# Recognition of barstar by a helical minibinder

The target was barstar from Roseobacteraceae, an inhibitor of the ribonuclease barnase: MKSLRIDVSDCKYVDDVYGRLLAILDAPEWHGHNLDALWDSITSDINGLLPPYCIEVVGYKDVPEPVSALLSRIKAVFEEAQKDENIRVQLRFG

The starting binder was a miniprotein of 66 residues: MSEKTFIALLFIASGFVNDESIKKLIEKGVVTEEQVEEWRKKLKGKRIRLKEYYKEMQELMKEVKQ

Predicted starting complex, target first:
């Protein structure tokens, strides 16, 4: 199982978070910056990083509230993919 | 309308294309701002699975990149 880490400590805006996550996923350059697009891509095997994998998020404790809120929602998307689609993708807070 | 325009509008209106890529699609004449707005209203609140169109979208975006 691949284990990858993203550091969000200097993220100021939600687009910063999407940029880092999508880069780690090796997503298409045109990928939308929203939760619906993320769910569709991680459940459709269209990103360069294919299951199984685990992404560890670090540096999240002092980020602005919009970034913190997005991180929680992103975690929920990965949990939904695991539970509802039986896909071996994990995202956790380190 | 062309197949490329149709596929682009589906992906844009479904939220799957970032803003910079939408700008490029408009600049290249693949879609218009009016079409994008119209399709966003038409598809608002609908979840559409676009898995089978990803290859065509990738090819389109490679062409637009040049």
């Amino acid at each position: 199982m691949k284990s990858l880490r993203i550091d969000v400590s200097d993220c100021k805006y939600v687009d910063d978070v999407y940029g880092r996550l999508l880069a780690i996923l090796d997503a298409p350059e045109w990928h939308g910056h929203n939760l619906d697009a993320l769910w569709d891509s991680i459940t459709s095997d269209i990103n360069g990083l294919l299951p199984p994998y685990c992404i560890e998020v670090v540096g999240y404790k002092d980020v602005p509230e919009p970034v913190s809120a997005l991180l929680s929602r992103i975690k929920a998307v990965f949990e939904e993919a695991q539970k509802d689609e039986n896909i071996r993708v994990q995202l956790r807070f380190g | 309308m062309s197949e490329k325009t149709f596929i682009a509008l589906l992906f844009i209106a479904s939220g799957f294309v970032n803003d910079e890529s939408i700008k490029k699609l408009i600049e290249k004449g693949v879609v218009t701002e009016e079409q994008v707005e119209e399709w966003r209203k038409k598809l608002k609140g609908k979840r559409i699975r676009l898995k089978e169109y990803y290859k065509e979208m990738q090819e389109l975006m490679k062409e637009v990149k040049q």

The site comprised a target loop running from Pro28 to Asn34, the adjoining helix bearing Ala37 and Asp40, and a second loop containing Ser44 and Ile46. In the starting model, the binder's Phe11, Val17, Asn18, Ser21, Tyr54, Met57, Gln58 and Met61 gathered around target Trp30, while Arg47, Arg49 and Lys65 paired with acidic target side chains.

All structures and effects on binding described here came from computation, and none from experiment. Each mutant was made from, and compared with, the baseline, meaning the best design up to that point.

## The periphery and the surroundings of target Trp30

G45K sent computed binding sharply down. Binder Gly45 lay in a loop with no lasting contact with the target, yet the lysine mutant could not be placed reliably on barstar. Glycine can adopt backbone angles that other residues find costly, so the loop may have needed it for its shape.

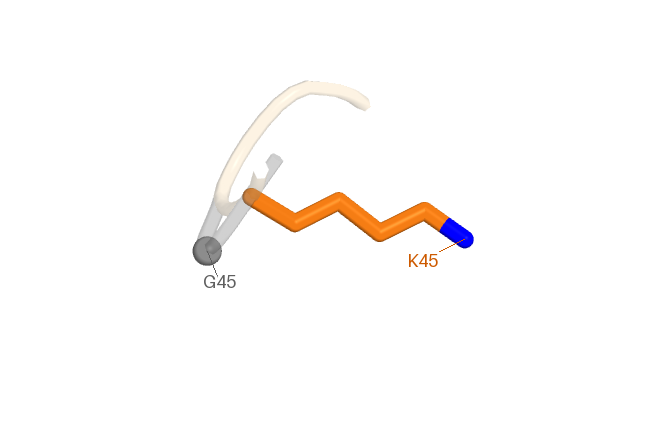
G45K is overlaid on the earlier design's pose, with no target residue near enough to draw; close-ups show the old side chain in gray, the new one in orange and target residues in blue. Here and below, any dashes link polar atoms that lie close in one sampled model; the text goes by what most predictions agree on, which may be fewer bonds.

S21A left computed binding about the same, and the baseline was kept. In binder helix 2, serine and alanine both rested against target Trp30. The hydroxyl group apparently added little to this contact.

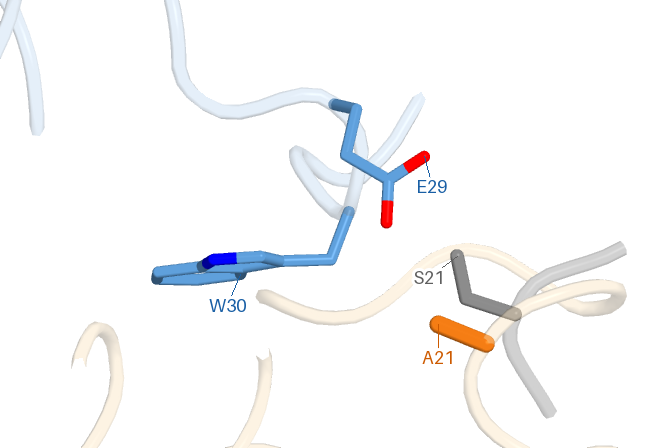
S21A is shown with target Glu29 and Trp30.

M61L was expected to hurt binding. Leucine in binder helix 4 still touched target Trp30, but binder Ser21 no longer did, and binder Asn18 lost its side-chain hydrogen bonds to the backbone of target Trp30 and His31. A new salt bridge from binder Arg47 to target Glu80 did not make up the difference. The branched leucine may have seated the indole ring differently from the flexible methionine.

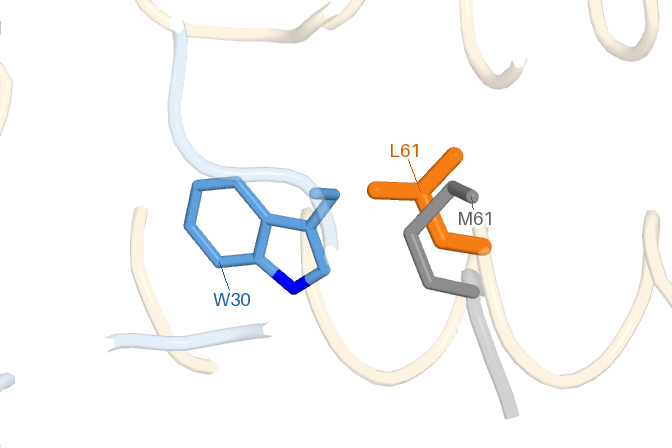
M61L is shown with target Trp30.

## The binder's loops and first helix

With V17A, computed binding went down. Val17, in the loop after binder helix 1, had packed against target Trp30, whereas alanine only grazed Trp30 and Gly32. Neighbouring Asn18 also lost its side-chain hydrogen bond to the Trp30 backbone. Valine's methyl groups probably both covered the ring and steadied the loop.

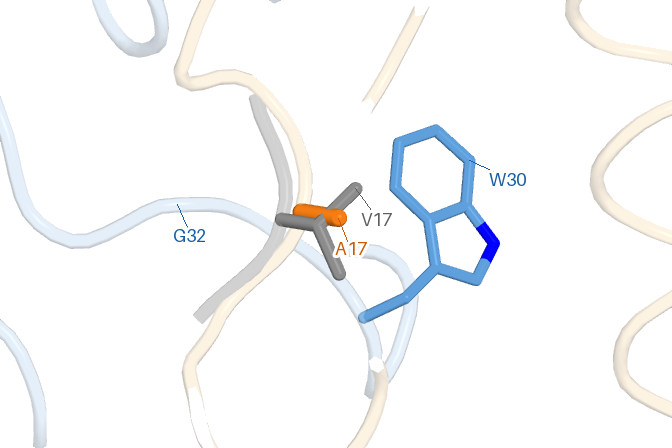
V17A is shown with target Trp30 and Gly32.

V17A+R49Y also lowered computed binding. Alanine again made only glancing contact. In a later binder loop, Arg49 had lain against target Trp39 and formed a salt bridge with Asp40, and tyrosine kept neither interaction. Binder Arg47 left target Trp39, while binder Phe16 gained contact with target Asp36. Since V17A was unfavorable alone, the tyrosine's share of the loss remained uncertain.

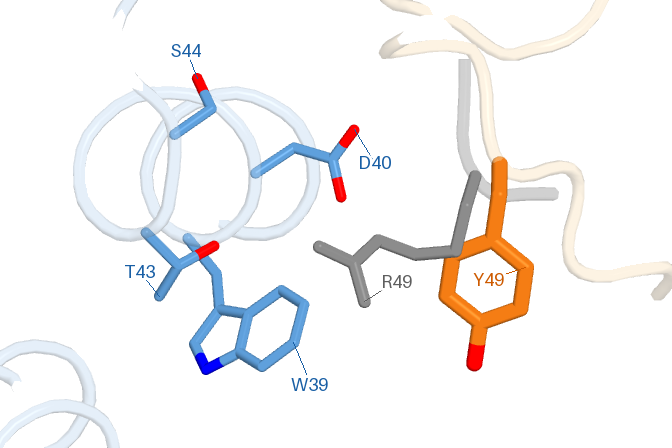
R49Y is shown with target Trp39, Asp40, Thr43 and Ser44.

E3K made no appreciable difference to computed binding and was not retained. Neither side chain engaged the target from this position in binder helix 1, which plausibly explained why a charge reversal was tolerated.

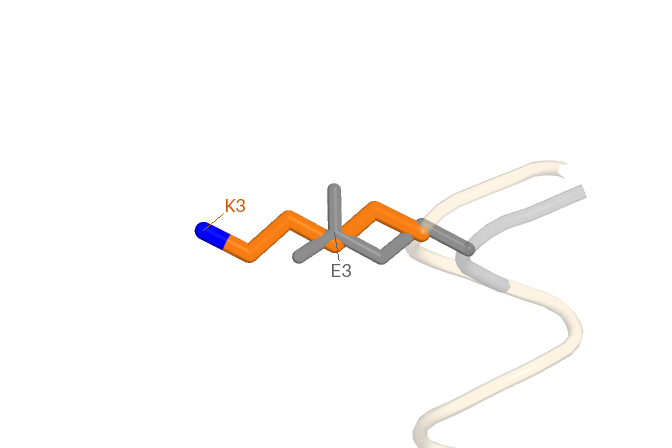
E3K is shown with no target residue near enough to draw.

N18S was expected to hurt binding severely. Binder Asn18 had hydrogen-bonded to the backbone of target Glu29, Trp30 and His31, and had also met Trp30 through packing and a main-chain hydrogen bond. The serine mutant yielded no dependable model of the complex. An amide can donate and accept hydrogen bonds along an exposed backbone, and serine was probably too short to do the same job.

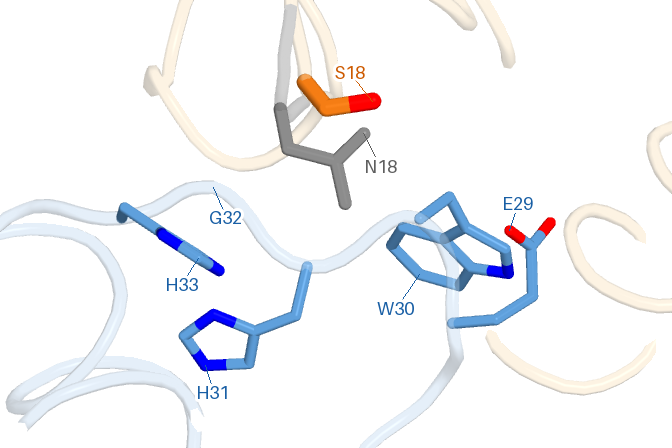
N18S is shown with target Glu29, Trp30, His31, Gly32 and His33.

## Helix 4 and its partners at the interface

For F11W+Y54R, computed binding fell steeply. Phe11 in binder helix 1 had touched target Trp30, while Tyr54 in helix 4 had spanned target Trp30 and Ile46 and hydrogen-bonded to Asp40. No convincing bound arrangement emerged for the mutant. Crowding by the larger ring or loss of the tyrosine's aromatic face could have been responsible, but this mutant could not distinguish them.

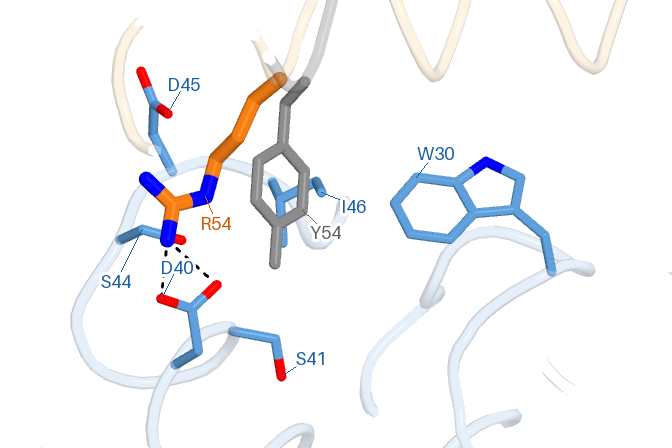
Y54R is shown with target Trp30, Asp40, Ser41, Ser44, Asp45 and Ile46.

N18G+Q58E drove computed binding far down, and the binder's position became uncertain. Glycine removed the amide that had gripped the target backbone. In helix 4, glutamate put a negative charge where binder Gln58 had packed against and hydrogen-bonded to target Trp30. The result agreed with that of N18S, although the glutamate may also have contributed.

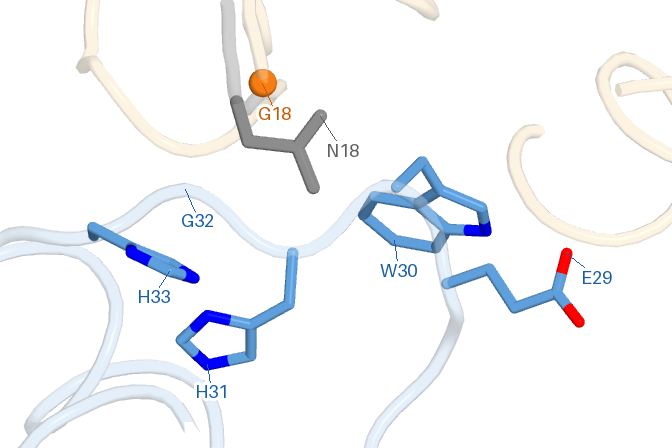
N18G is shown with target Glu29, Trp30, His31, Gly32 and His33.

K65I was expected neither to help nor to hurt, so the baseline stood. Near the end of binder helix 4, a salt bridge to target Glu29 gave way to packing against the same residue, and binder Arg47 lost contact with target Trp39. Surface ion pairs often contribute little because water competes for both charges, which may have been the case here.

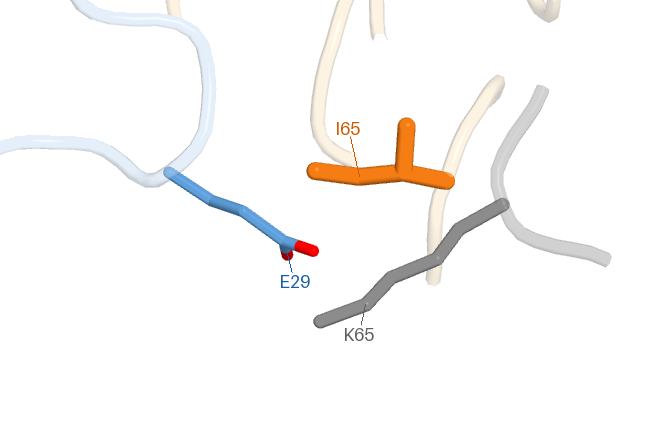
K65I is shown with target Glu29.

## The binder's helices and the target's Trp30 loop

W39F raised computed binding, and this mutant became the baseline. The binder's Trp39, distinct from the target residue of the same number, sat in helix 3. Neither it nor the phenylalanine made persistent contact with barstar, so direct contacts did not explain the gain. An adjustment within the binder's own fold was one possibility.

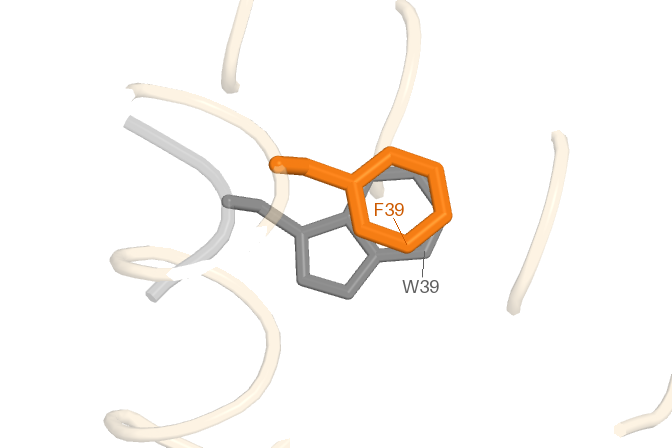
W39F is shown with no target residue near enough to draw.

S21M+M57F was expected to hurt binding greatly. Both new side chains, in binder helices 2 and 4, still touched target Trp30. However, binder Val17 lost its hold on that ring, and binder Lys51 parted from target Ser44. The added bulk may have overfilled the space around the tryptophan, though neither substitution could be blamed individually.

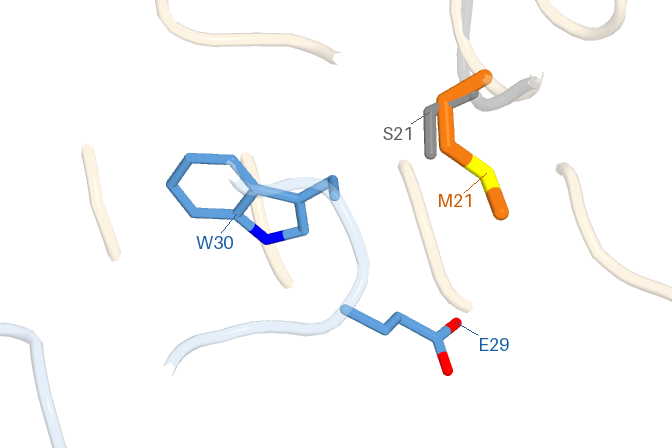
S21M is shown with target Glu29 and Trp30.

With G15L, computed binding dropped a long way. The main-chain hydrogen bond from this binder loop position to target Asn34 survived, and binder Lys65 gained packing against target Glu29. Elsewhere, binder Arg49 and Lys51 lost contacts with target Ser44, and binder Gln58 stopped packing against target Trp30. Such scattered changes suggested that a bulky residue in place of glycine had shifted the binder on the site.

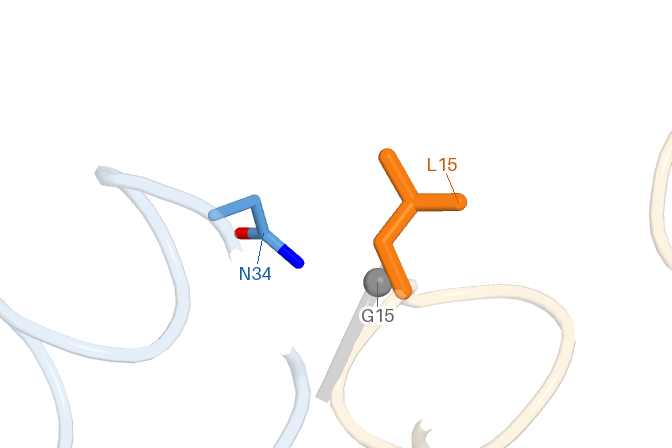
G15L is shown with target Asn34.

## Around target Asp40

R49Q+Y54R caused a large fall in computed binding. In the baseline, binder Arg49 lay against target Trp39, paired with Asp40 and hydrogen-bonded to Thr43 and Ser44, while binder Tyr54 contacted target Trp30, Ile46 and Asp40. The mutant could not be positioned with confidence. Both mutants containing Y54R had thus fared badly, which pointed to the tyrosine without isolating its role.

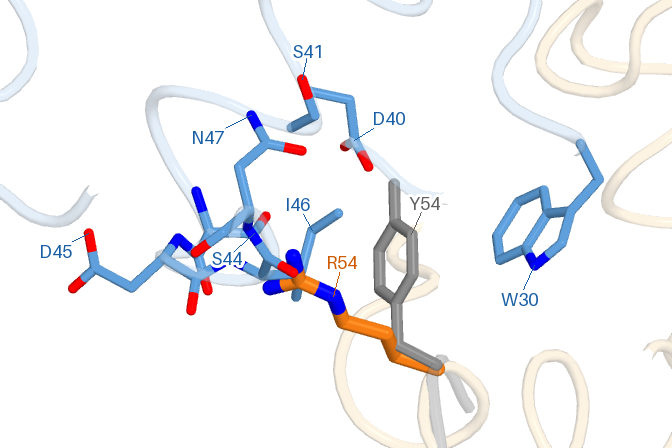
Y54R is overlaid on the earlier design's pose, with target Trp30, Asp40, Ser41, Ser44, Asp45, Ile46 and Asn47.

F16E was expected to help binding, and it joined W39F in the baseline. Like phenylalanine, glutamate in this binder loop made a main-chain hydrogen bond with target Gly32 and packed against Ala37 and Asp40. Its charge lay close to that of Asp40, ordinarily a repulsive arrangement. Meanwhile, binder Arg47 took over the salt bridge to Asp40 from Arg49, which also released target Thr43 and Ser44. Arg47 may have offset the neighbouring negative charges, but the contacts did not fully account for the gain.

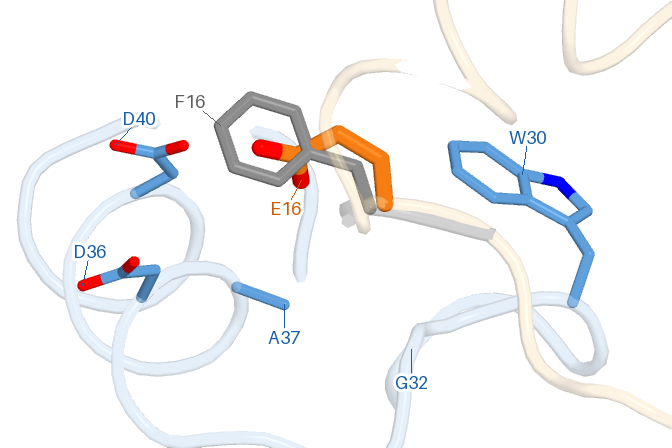
F16E is shown with target Trp30, Gly32, Asp36, Ala37 and Asp40.

## Between target Ile46 and Trp30

With R49K+Q58K, computed binding went up, and both substitutions were carried forward. Binder position 49 had no stable target contact either before or after this change. At position 58, glutamine had leaned on target Trp30, whereas lysine lay along target Ile46 and hydrogen-bonded to its backbone. Binder Tyr54 also gained packing and a hydrogen bond with target Ser44. Lysine's long aliphatic stem and terminal amine seemed suited to this loop, although the effects of the two substitutions were not separated.

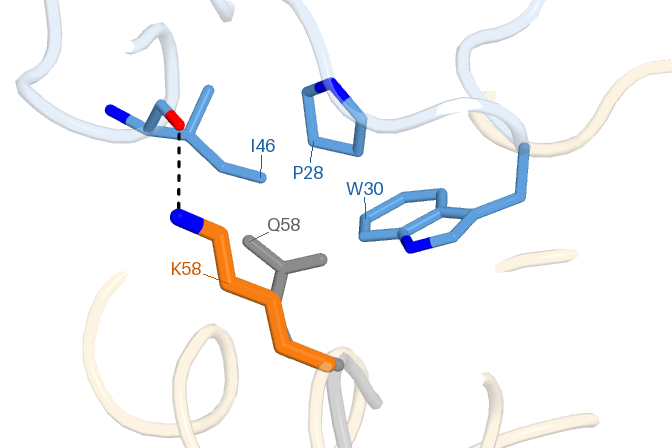
Q58K is shown with target Pro28, Trp30 and Ile46.

F11W, this time alone, brought computed binding down sharply and was discarded. The new ring in binder helix 1 still met target Trp30. Binder Tyr54 regained a contact with Trp30 that had lapsed in the baseline, and binder Arg47 gained one with target Asp36. However, Tyr54 lost its interactions with target Ser44, and binder Lys58 lost its hydrogen bond to target Ile46. The larger ring probably disturbed the fit of helix 4 against the second target loop.

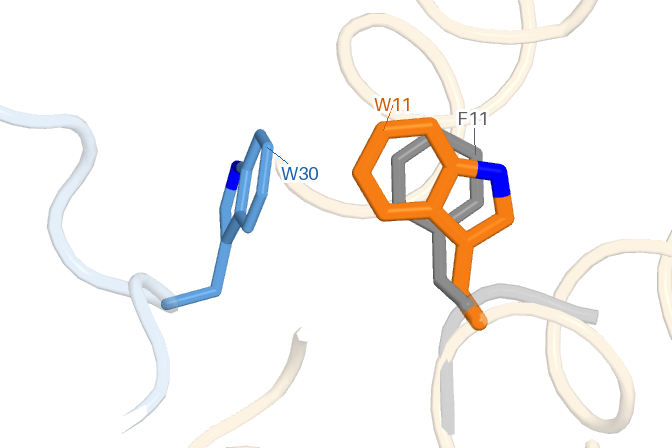
F11W is shown with target Trp30.

## The interface as a whole

The best design carried F16E+W39F+R49K+Q58K. Its computed binding was far above that of the starting binder, and its interface was modelled with confidence.

Its sequence was: MSEKTFIALLFIASGEVNDESIKKLIEKGVVTEEQVEEFRKKLKGKRIKLKEYYKEMKELMKEVKQ

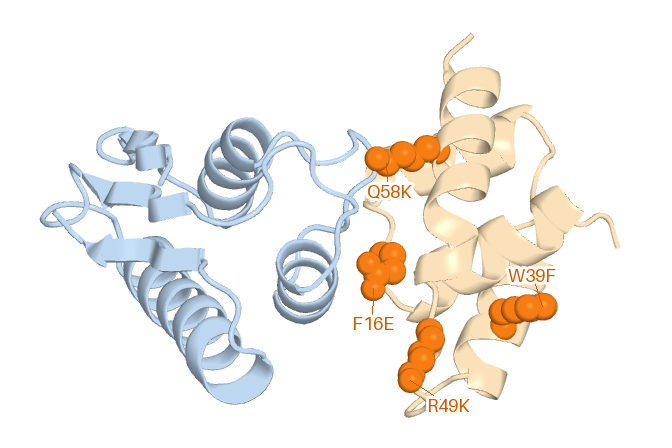
The final complex is shown with the target in pale blue, the binder in pale orange and the side chains that differ from the start as orange spheres.

The predictions favored a binder that enclosed target Trp30 in closely fitted side chains: Phe11, Val17, Met57 and Met61, with a small serine or alanine at position 21. They also favored a loop that hydrogen-bonded to the target from Glu29 to Asn34, using the amide of Asn18 and the main chain of residues 15, 16 and 18.

Toward target Ser44 and Ile46, the preferred binder presented the ring and hydroxyl of Tyr54 and the long, amine-tipped Lys58, the latter tested only together with Lys49. Glutamate was preferred to phenylalanine at binder position 16 despite the nearby target Asp40, and phenylalanine to tryptophan at binder position 39, outside the interface. Binder positions 3 and 65 tolerated the changes in charge that were tried.

The predictions argued against replacing the binder's loop glycines 15 and 45 with large residues, shortening Val17 or Asn18, introducing a branch at Met61, and adding bulk around target Trp30. Arginine in place of Tyr54 also appeared unfavorable, though only double mutants supported that view.